Biochemist: The site on this bacterial 3-hydroxyacyl-ACP dehydratase mixes greasy side chains with polar groups, spread over helices, strands and loops. How can a 93-residue minibinder cover the former while paying for the water it strips from the latter?

The target sequence is: MNIKGTFYFDPSDRIYAEHFPGNPVVPGSLIIHAFLKALKEEGINEEHYIIENFKFKEFVSPGEYTFNIEMLQDQMKCKLFKNNLDLTKPIVTGTIRK

The starting binder is: MKKKLKKFVKKLAIAAVSGDSKEKKRLIKKYRKMSEDDKLFVIRRYFFLYGPFPGLDFKARVEGEKLVIYDEDGKILFSKDFEDIRRRFEESR

This is the structural model for those sequences.
């Protein structure tokens, strides 16, 4: 089972003023939180998750991104993609485990 | 002293994003030689600003709305609600 959708990291958000002036970057902790919220919207809301093997292949600038969460038993394999690029090459990958 | 550690954390972030594995290994070697207090500063600040970094010797979990960083023995090194993490980014000084 796959959960698919988009994340929007609003370029006008004040969090980017300090991270970094003139070069806004979405913090990795907020990207992980976005995946958790997507799980919650699908009715998956466990008290405990293990966060494993998150890899960020480039800084994520504000904007819209496509995501996929693949459900495999007790693992949720998360991927983030640039909308305008090859959707077979994720820029963020990681595992959230129950 | 903290100024040097803040610069070190920034170098880690750049190395992680650029895919410069040689620089990542060099920076991890420096990290491992740090005092326990300095290592903790690096872990907390990196996670707070950038998220997880493979190659630092720690694990991550989520408990309810909290992001928790812990060591191999289960000792909690960092615990903060995602809303508090976001607020700190918005008000970073």
């Amino acid at each position: 089972m796959n959960i698919k959708g988009t994340f929007y990291f609003d370029p006008s958000d004040r969090i980017y003023a300090e991270h970094f002036p003139g070069n806004p970057v979405v913090p990795g902790s907020l990207i992980i939180h976005a995946f958790l919220k997507a799980l919650k919207e699908e009715g998956i809301n466990e008290e405990h998750y293990i966060i494993e093997n998150f890899k960020f292949k480039e800084f994520v600038s504000p904007g819209e991104y496509t995501f996929n969460i693949e459900m495999l038993q007790d693992q949720m394999k998360c991927k983030l993609f640039k909308n305008n690029l090859d959707l077979t090459k994720p820029i963020v990958t990681g595992t959230i485990r129950k | 002293m903290k100024k040097k550690l803040k610069k070190f954390v920034k170098k880690l972030a750049i190395a992680a994003v650029s895919g410069d594995s040689k620089e990542k290994k060099r920076l991890i070697k420096k990290y491992r030689k740090m005092s326990e207090d300095d290592k903790l500063f690096v872990i907390r600040r990196y996670f707070f600003l950038y998220g997880p970094f493979p190659g630092l010797d720690f694990k991550a979990r989520v408990e309810g709305e909290k992001l928790v960083i812990y060591d191999e023995d289960g000792k909690i090194l960092f615990s903060k609600d995602f809303e508090d993490i976001r607020r700190r980014f918005e008000e970073s000084r």

Structural biologist: We can follow that through the candidates, each compared with the template, meaning the best design so far. Structures and outcomes are all computed, with binding judged from modelled interfaces rather than measured.

Biochemist: The first candidate is A16R/G51H/A60Y. What do the original residues touch?

Structural biologist: Binder A16, in helix 1, grazes target F56, and loop residue G51 grazes target G28 and S29. A60, in strand 1, packs against target I51 and shares a backbone hydrogen bond with it. Predicted affinity is lower, so the template stays. R16 gains a salt bridge to target E18, H51 only brushes target F54, and Y60 keeps alanine's contacts. Binder A13 loses target F59, which may outweigh the gain, but no single edit can be blamed.

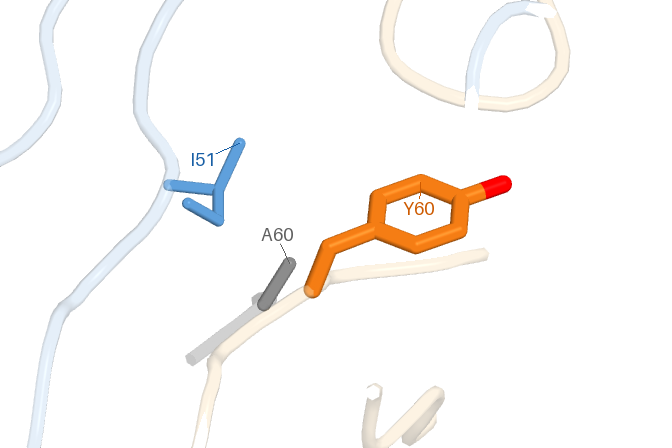
A60Y beside target I51, with the old side chain gray, the new one orange and target residues blue. Only one of the repeated predictions is pictured each time, with dashes for its possible hydrogen bonds; the text counts only contacts that most of the models share.

Biochemist: What about F82H?

Structural biologist: Binder F82 lies in a loop, against target helix residues H33 and L36. The edit is predicted to boost binding and enters the template. The pose shifts: H82 rests on target L30, and binder F47 and F48 reach target S29, while binder A60 and V62 give up backbone bonds to target I51 and Y49. A smaller, more polar ring probably lets the binder settle differently against that helix.

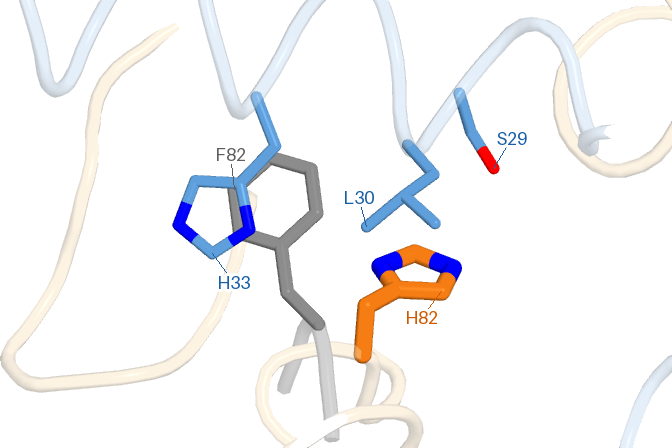
F82H with target S29, L30 and H33, the old binder laid onto the new pose.

Biochemist: And I76L/F89L/S92G?

Structural biologist: In the current pose, neither binder loop residue I76 nor F89 and S92 in helix 4 touch the target consistently. This candidate is expected to be a stronger binder, and all three edits carry forward. L89 packs against target I15 and H19, while L76 and G92 make no lasting contact, and binder Y50 loses target F20. Leucine may fit that surface more easily, though its contribution is not isolated.

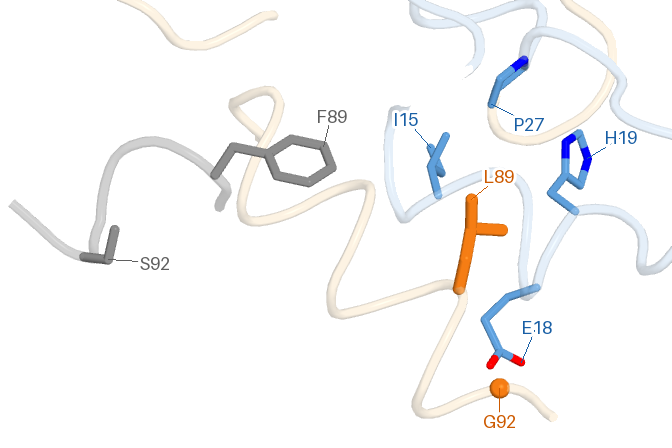
F89L/S92G with target I15, E18, H19 and P27, the old binder laid onto the new pose.

Biochemist: How does P52F fare?

Structural biologist: Binder P52, in a loop, nestles against target I32, I51 and F54. The candidate is predicted to bind much worse and is dropped. It has no reliable pose, so new contacts cannot be read. Phenylalanine may be too large for this hydrophobic patch, or the loop may need proline's rigidity.

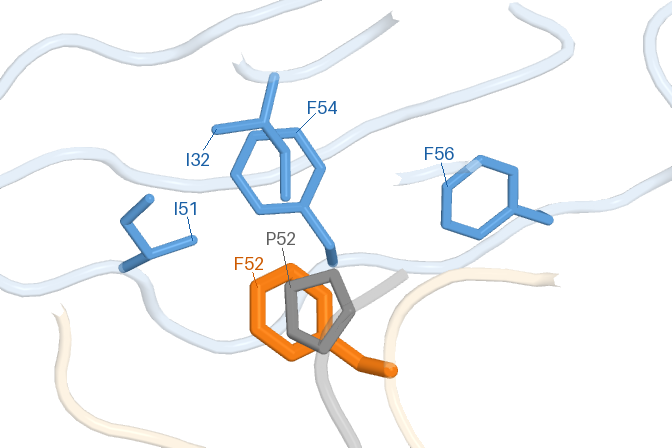
P52F with target I32, I51, F54 and F56.

Biochemist: What happens with F48L?

Structural biologist: Binder F48, in helix 3, hydrogen bonds to target S29 through its backbone. Predicted affinity is higher, and L48 joins the template. It still bonds to S29, although no longer backbone to backbone. Binder Y50 recovers target F20 and H82 bonds to target D13, while binder D57 loses target E52. The benefit looks indirect, perhaps because the smaller side chain lets its neighbours adjust.

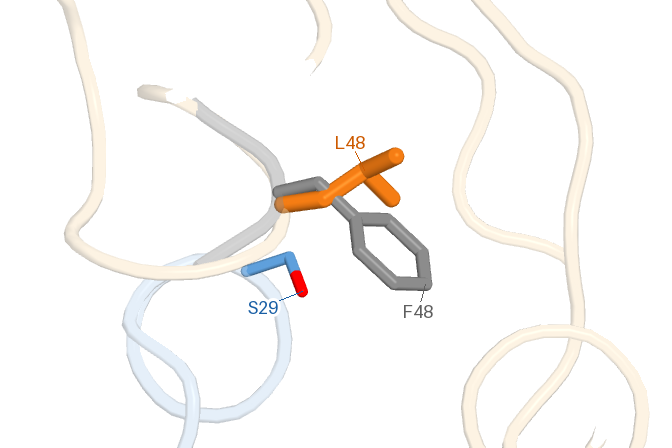
F48L beside target S29.

Biochemist: And P52F on this updated template?

Structural biologist: The proline still sits against target I32, I51 and F54. Replacing it is predicted to be strongly deleterious, and the template is unchanged. No dependable pose emerges, so leucine at binder position 48 apparently does not help accommodate the ring.

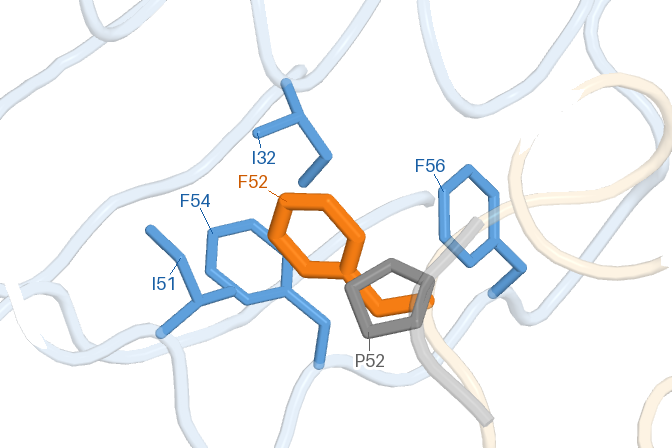
P52F with target I32, I51, F54 and F56, the variant laid onto the earlier pose.

Biochemist: Next comes I85V/R87K.

Structural biologist: Both are in binder helix 4, where I85 touches target L30 and R87 has no consistent partner. The pair is predicted to be beneficial and is kept. V85 packs against target H33 and K37, while K87 remains without a partner. Binder F78 and H82 gain target S29, with H82 forming a hydrogen bond there and releasing target D13. Binder R86 also leaves target R14, which may relieve repulsion between positive charges. Either edit could be responsible.

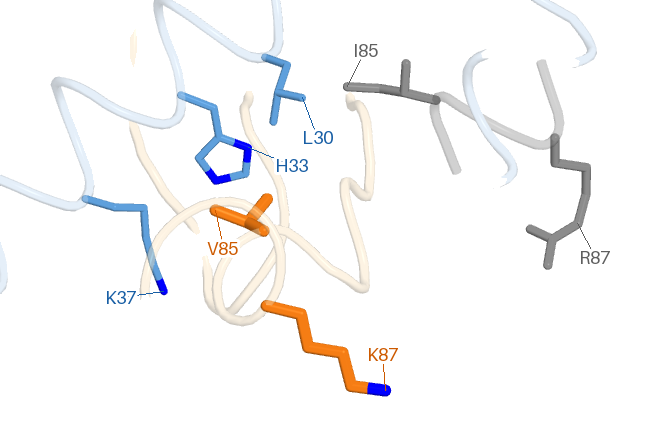
I85V/R87K with target L30, H33 and K37, the old binder laid onto the new pose.

Biochemist: What does H82W do?

Structural biologist: Binder H82 now hydrogen bonds to target S29 and H33, packing against both and against L30. With tryptophan, predicted affinity is far lower, so histidine stays. W82 touches target S29, H33 and L36 without those bonds. The pose shifts, restoring the starting design's strand bonds but pulling binder F47 off target S29 and I32. Phenylalanine also reached L36, which suggests that both larger rings favor a poorer arrangement than compact, polar histidine does.

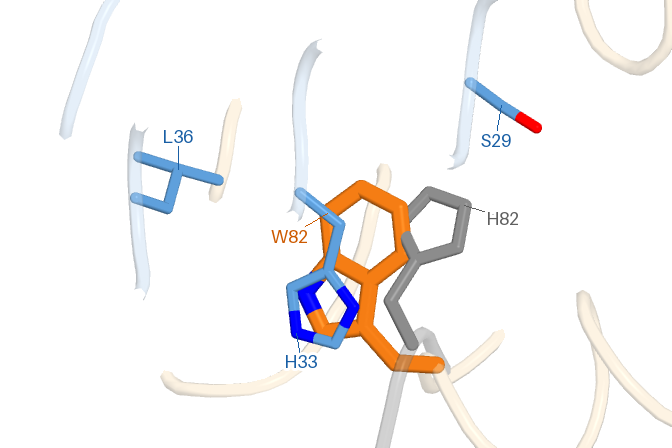
H82W with target S29, H33 and L36, the old binder laid onto the new pose.

Biochemist: How about P52F with V85 and K87 in place?

Structural biologist: Binder P52 has the same partners, target I32, I51 and F54. The edit is predicted to diminish binding sharply and is not kept. The pose is again uncertain, consistent with a problem local to this loop.

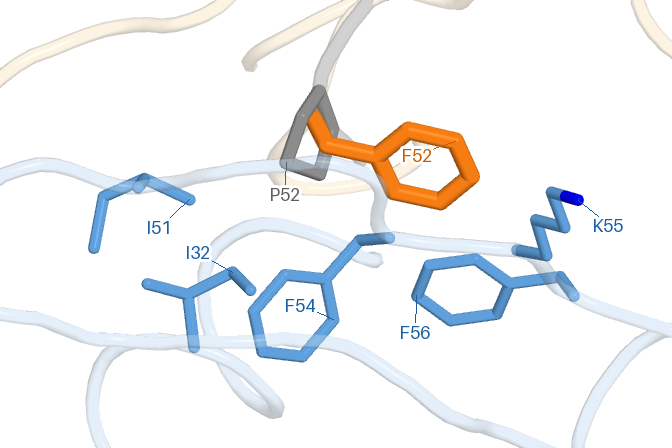
P52F with target I32, I51, F54, K55 and F56, the variant laid onto the earlier pose.

Biochemist: What about R61V?

Structural biologist: Binder R61, in strand 1, leans on target H48. This candidate is expected to be a much weaker binder, so arginine remains. V61 still touches H48, but binder H82 loses its hydrogen bond to target H33, and L48 loses a backbone bond to target S29 that the template has regained. The local contact does not explain such a large effect; the shorter, uncharged side chain may alter how the binder sits.

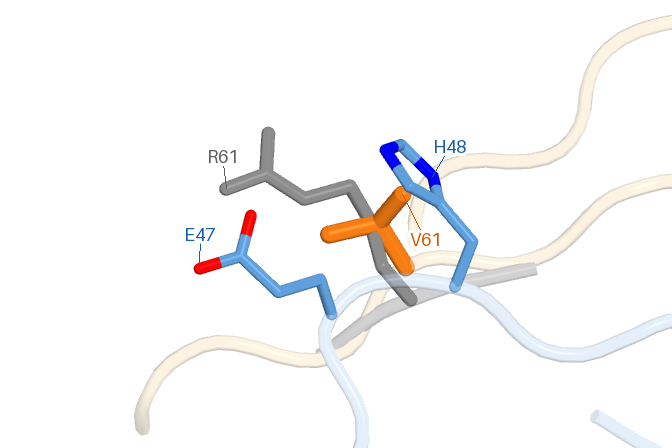
R61V with target E47 and H48.

Biochemist: And F47H/E91D/R93D?

Structural biologist: Binder F47, in helix 3, packs against target S29 and I32 and shares a backbone bond with S29. Near the binder's end, E91 touches target Y8, and R93 has a backbone-mediated bond with target T6. Predicted affinity is much lower, and none of the edits is retained. Without a trustworthy pose, I can only suggest that a polar ring suits I32 poorly or that the aspartates disturb the tail.

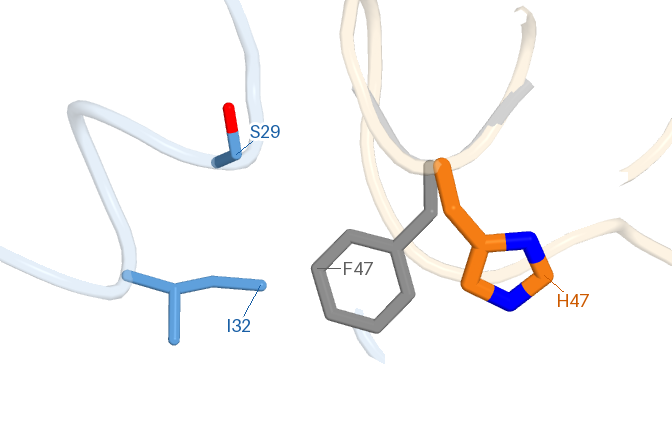
F47H with target S29 and I32.

Biochemist: What if P52F/R61V come together?

Structural biologist: Binder P52 contacts target I32, I51 and F54, and R61 contacts target H48. The combination is predicted to bind far worse and is set aside. Its placement is unresolved, with no sign that either edit compensates for the other.

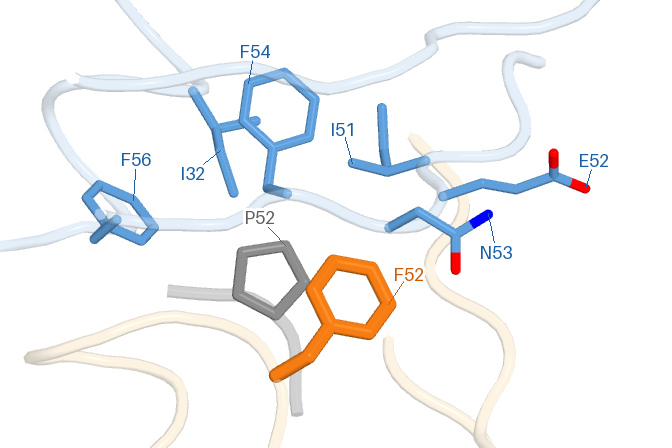
P52F with target I32, I51, E52, N53, F54 and F56.

Biochemist: And D38E/P52F?

Structural biologist: Binder D38, in helix 3, has no regular target partner, while P52 occupies its usual hydrophobic patch. A large drop in affinity is predicted, leaving the template as it is. There is no reliable pose. P52F alone does as much, so this says little about D38E.

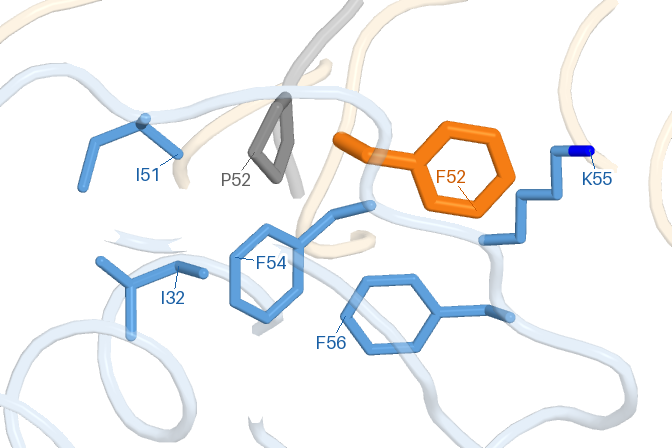
P52F with target I32, I51, F54, K55 and F56, the variant laid onto the earlier pose.

Biochemist: How does F78L compare?

Structural biologist: Binder F78, in strand 3, packs against target S29. Leucine is predicted to diminish binding and is not adopted. L78 only skims S29, and binder G92 loses its backbone bond to target T6. The aromatic ring probably supplies reach that leucine lacks.

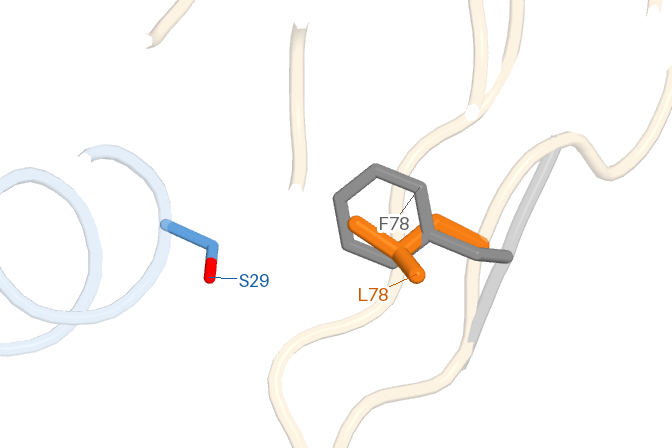
F78L beside target S29.

Biochemist: What about A60I/L67T/G92Y?

Structural biologist: Binder A60 now shares a backbone bond with target Y49 and packs against I51. L67, in strand 2, touches target S29 and H33, and G92 bonds to target T6. The set is predicted to be strongly deleterious and is discarded. No pose is credible. Crowding at binder positions 60 or 92 and lost packing at 67 are plausible, but cannot be separated.

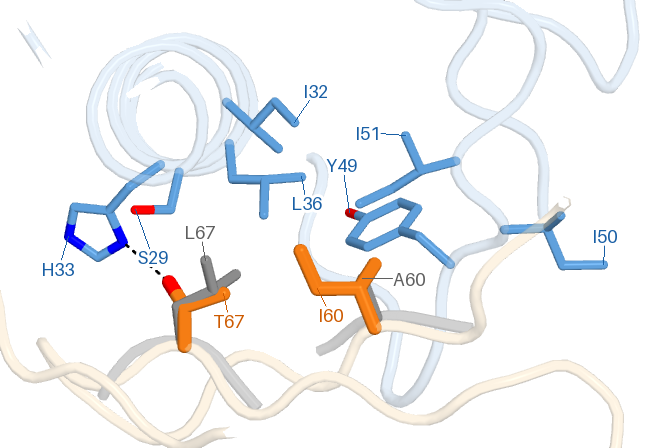
A60I/L67T with target S29, I32, H33, L36, Y49, I50 and I51.

Biochemist: And K10R?

Structural biologist: Binder K10, in helix 1, makes no sustained target contact. The edit is predicted to be neutral, so the template keeps lysine. R10 finds no partner either, and preserving the charge presumably leaves little to change.

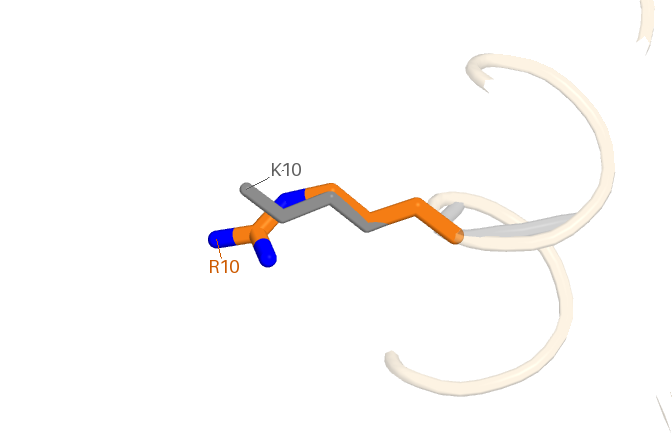
K10R, with no target residue close enough to be drawn.

Biochemist: What happens with L67Y?

Structural biologist: Binder L67 lies against target S29 and H33. The candidate is expected to be a far weaker binder, and leucine stays. The model cannot place it with confidence. Tyrosine may be too bulky here; the threonine candidate also fared poorly, but carried other edits.

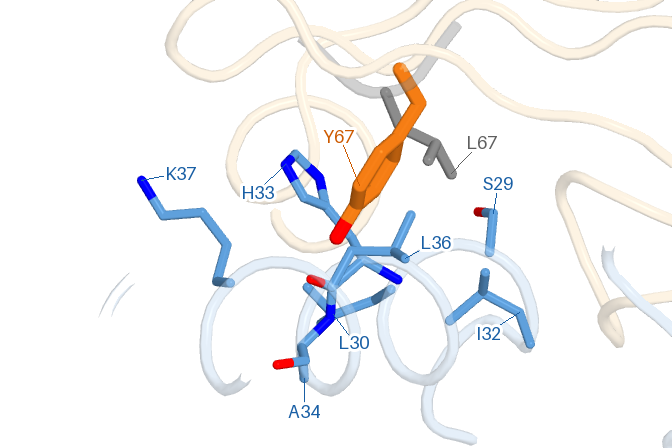
L67Y with target S29, L30, I32, H33, A34, L36 and K37, the variant laid onto the earlier pose.

Biochemist: Which design is best overall?

Structural biologist: The template carrying F48L/I76L/F82H/I85V/R87K/F89L/S92G. It has a confidently modelled interface and is predicted to bind far better than the start.

Its sequence is: MKKKLKKFVKKLAIAAVSGDSKEKKRLIKKYRKMSEDDKLFVIRRYFLLYGPFPGLDFKARVEGEKLVIYDEDGKLLFSKDHEDVRKRLEEGR

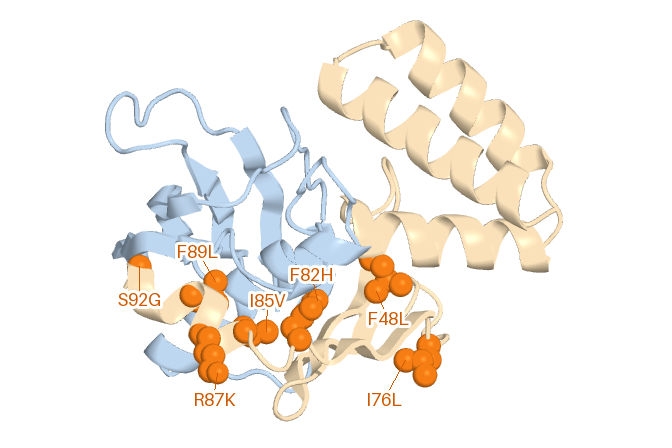
The whole final complex, with the target pale blue, the binder pale orange and side chains that differ from the start as orange spheres.

Biochemist: So what does this target want from a binder?

Structural biologist: The predictions favor a close fit around the target helix bearing S29, I32 and H33. Binder H82 supplies a compact ring that hydrogen bonds, F78 an aromatic surface and L67 a medium-sized aliphatic side chain, while the backbones of F47 and L48 bond to S29. They also favor proline at binder position 52, against target I32, I51 and F54, and arginine at 61, beside target H48.

Around this core, binder F58 and A60 pair with the target strand at I51 and Y49, and binder A13, I14, V17 and Y50 cover target F59. Binder V85 meets target H33 and K37, and L89 ends up against target F7, F9 and A34. Binder E65 and R88 form salt bridges with target K37 and D13. These contacts are modelled, but their individual worth is untested.

The predictions argue against large aromatic rings at binder positions 52, 67 and 82, and against trimming F78 to leucine or R61 to valine. They favor side chains sized to their space, with hydrogen bonding partners for the target's S29 and H33.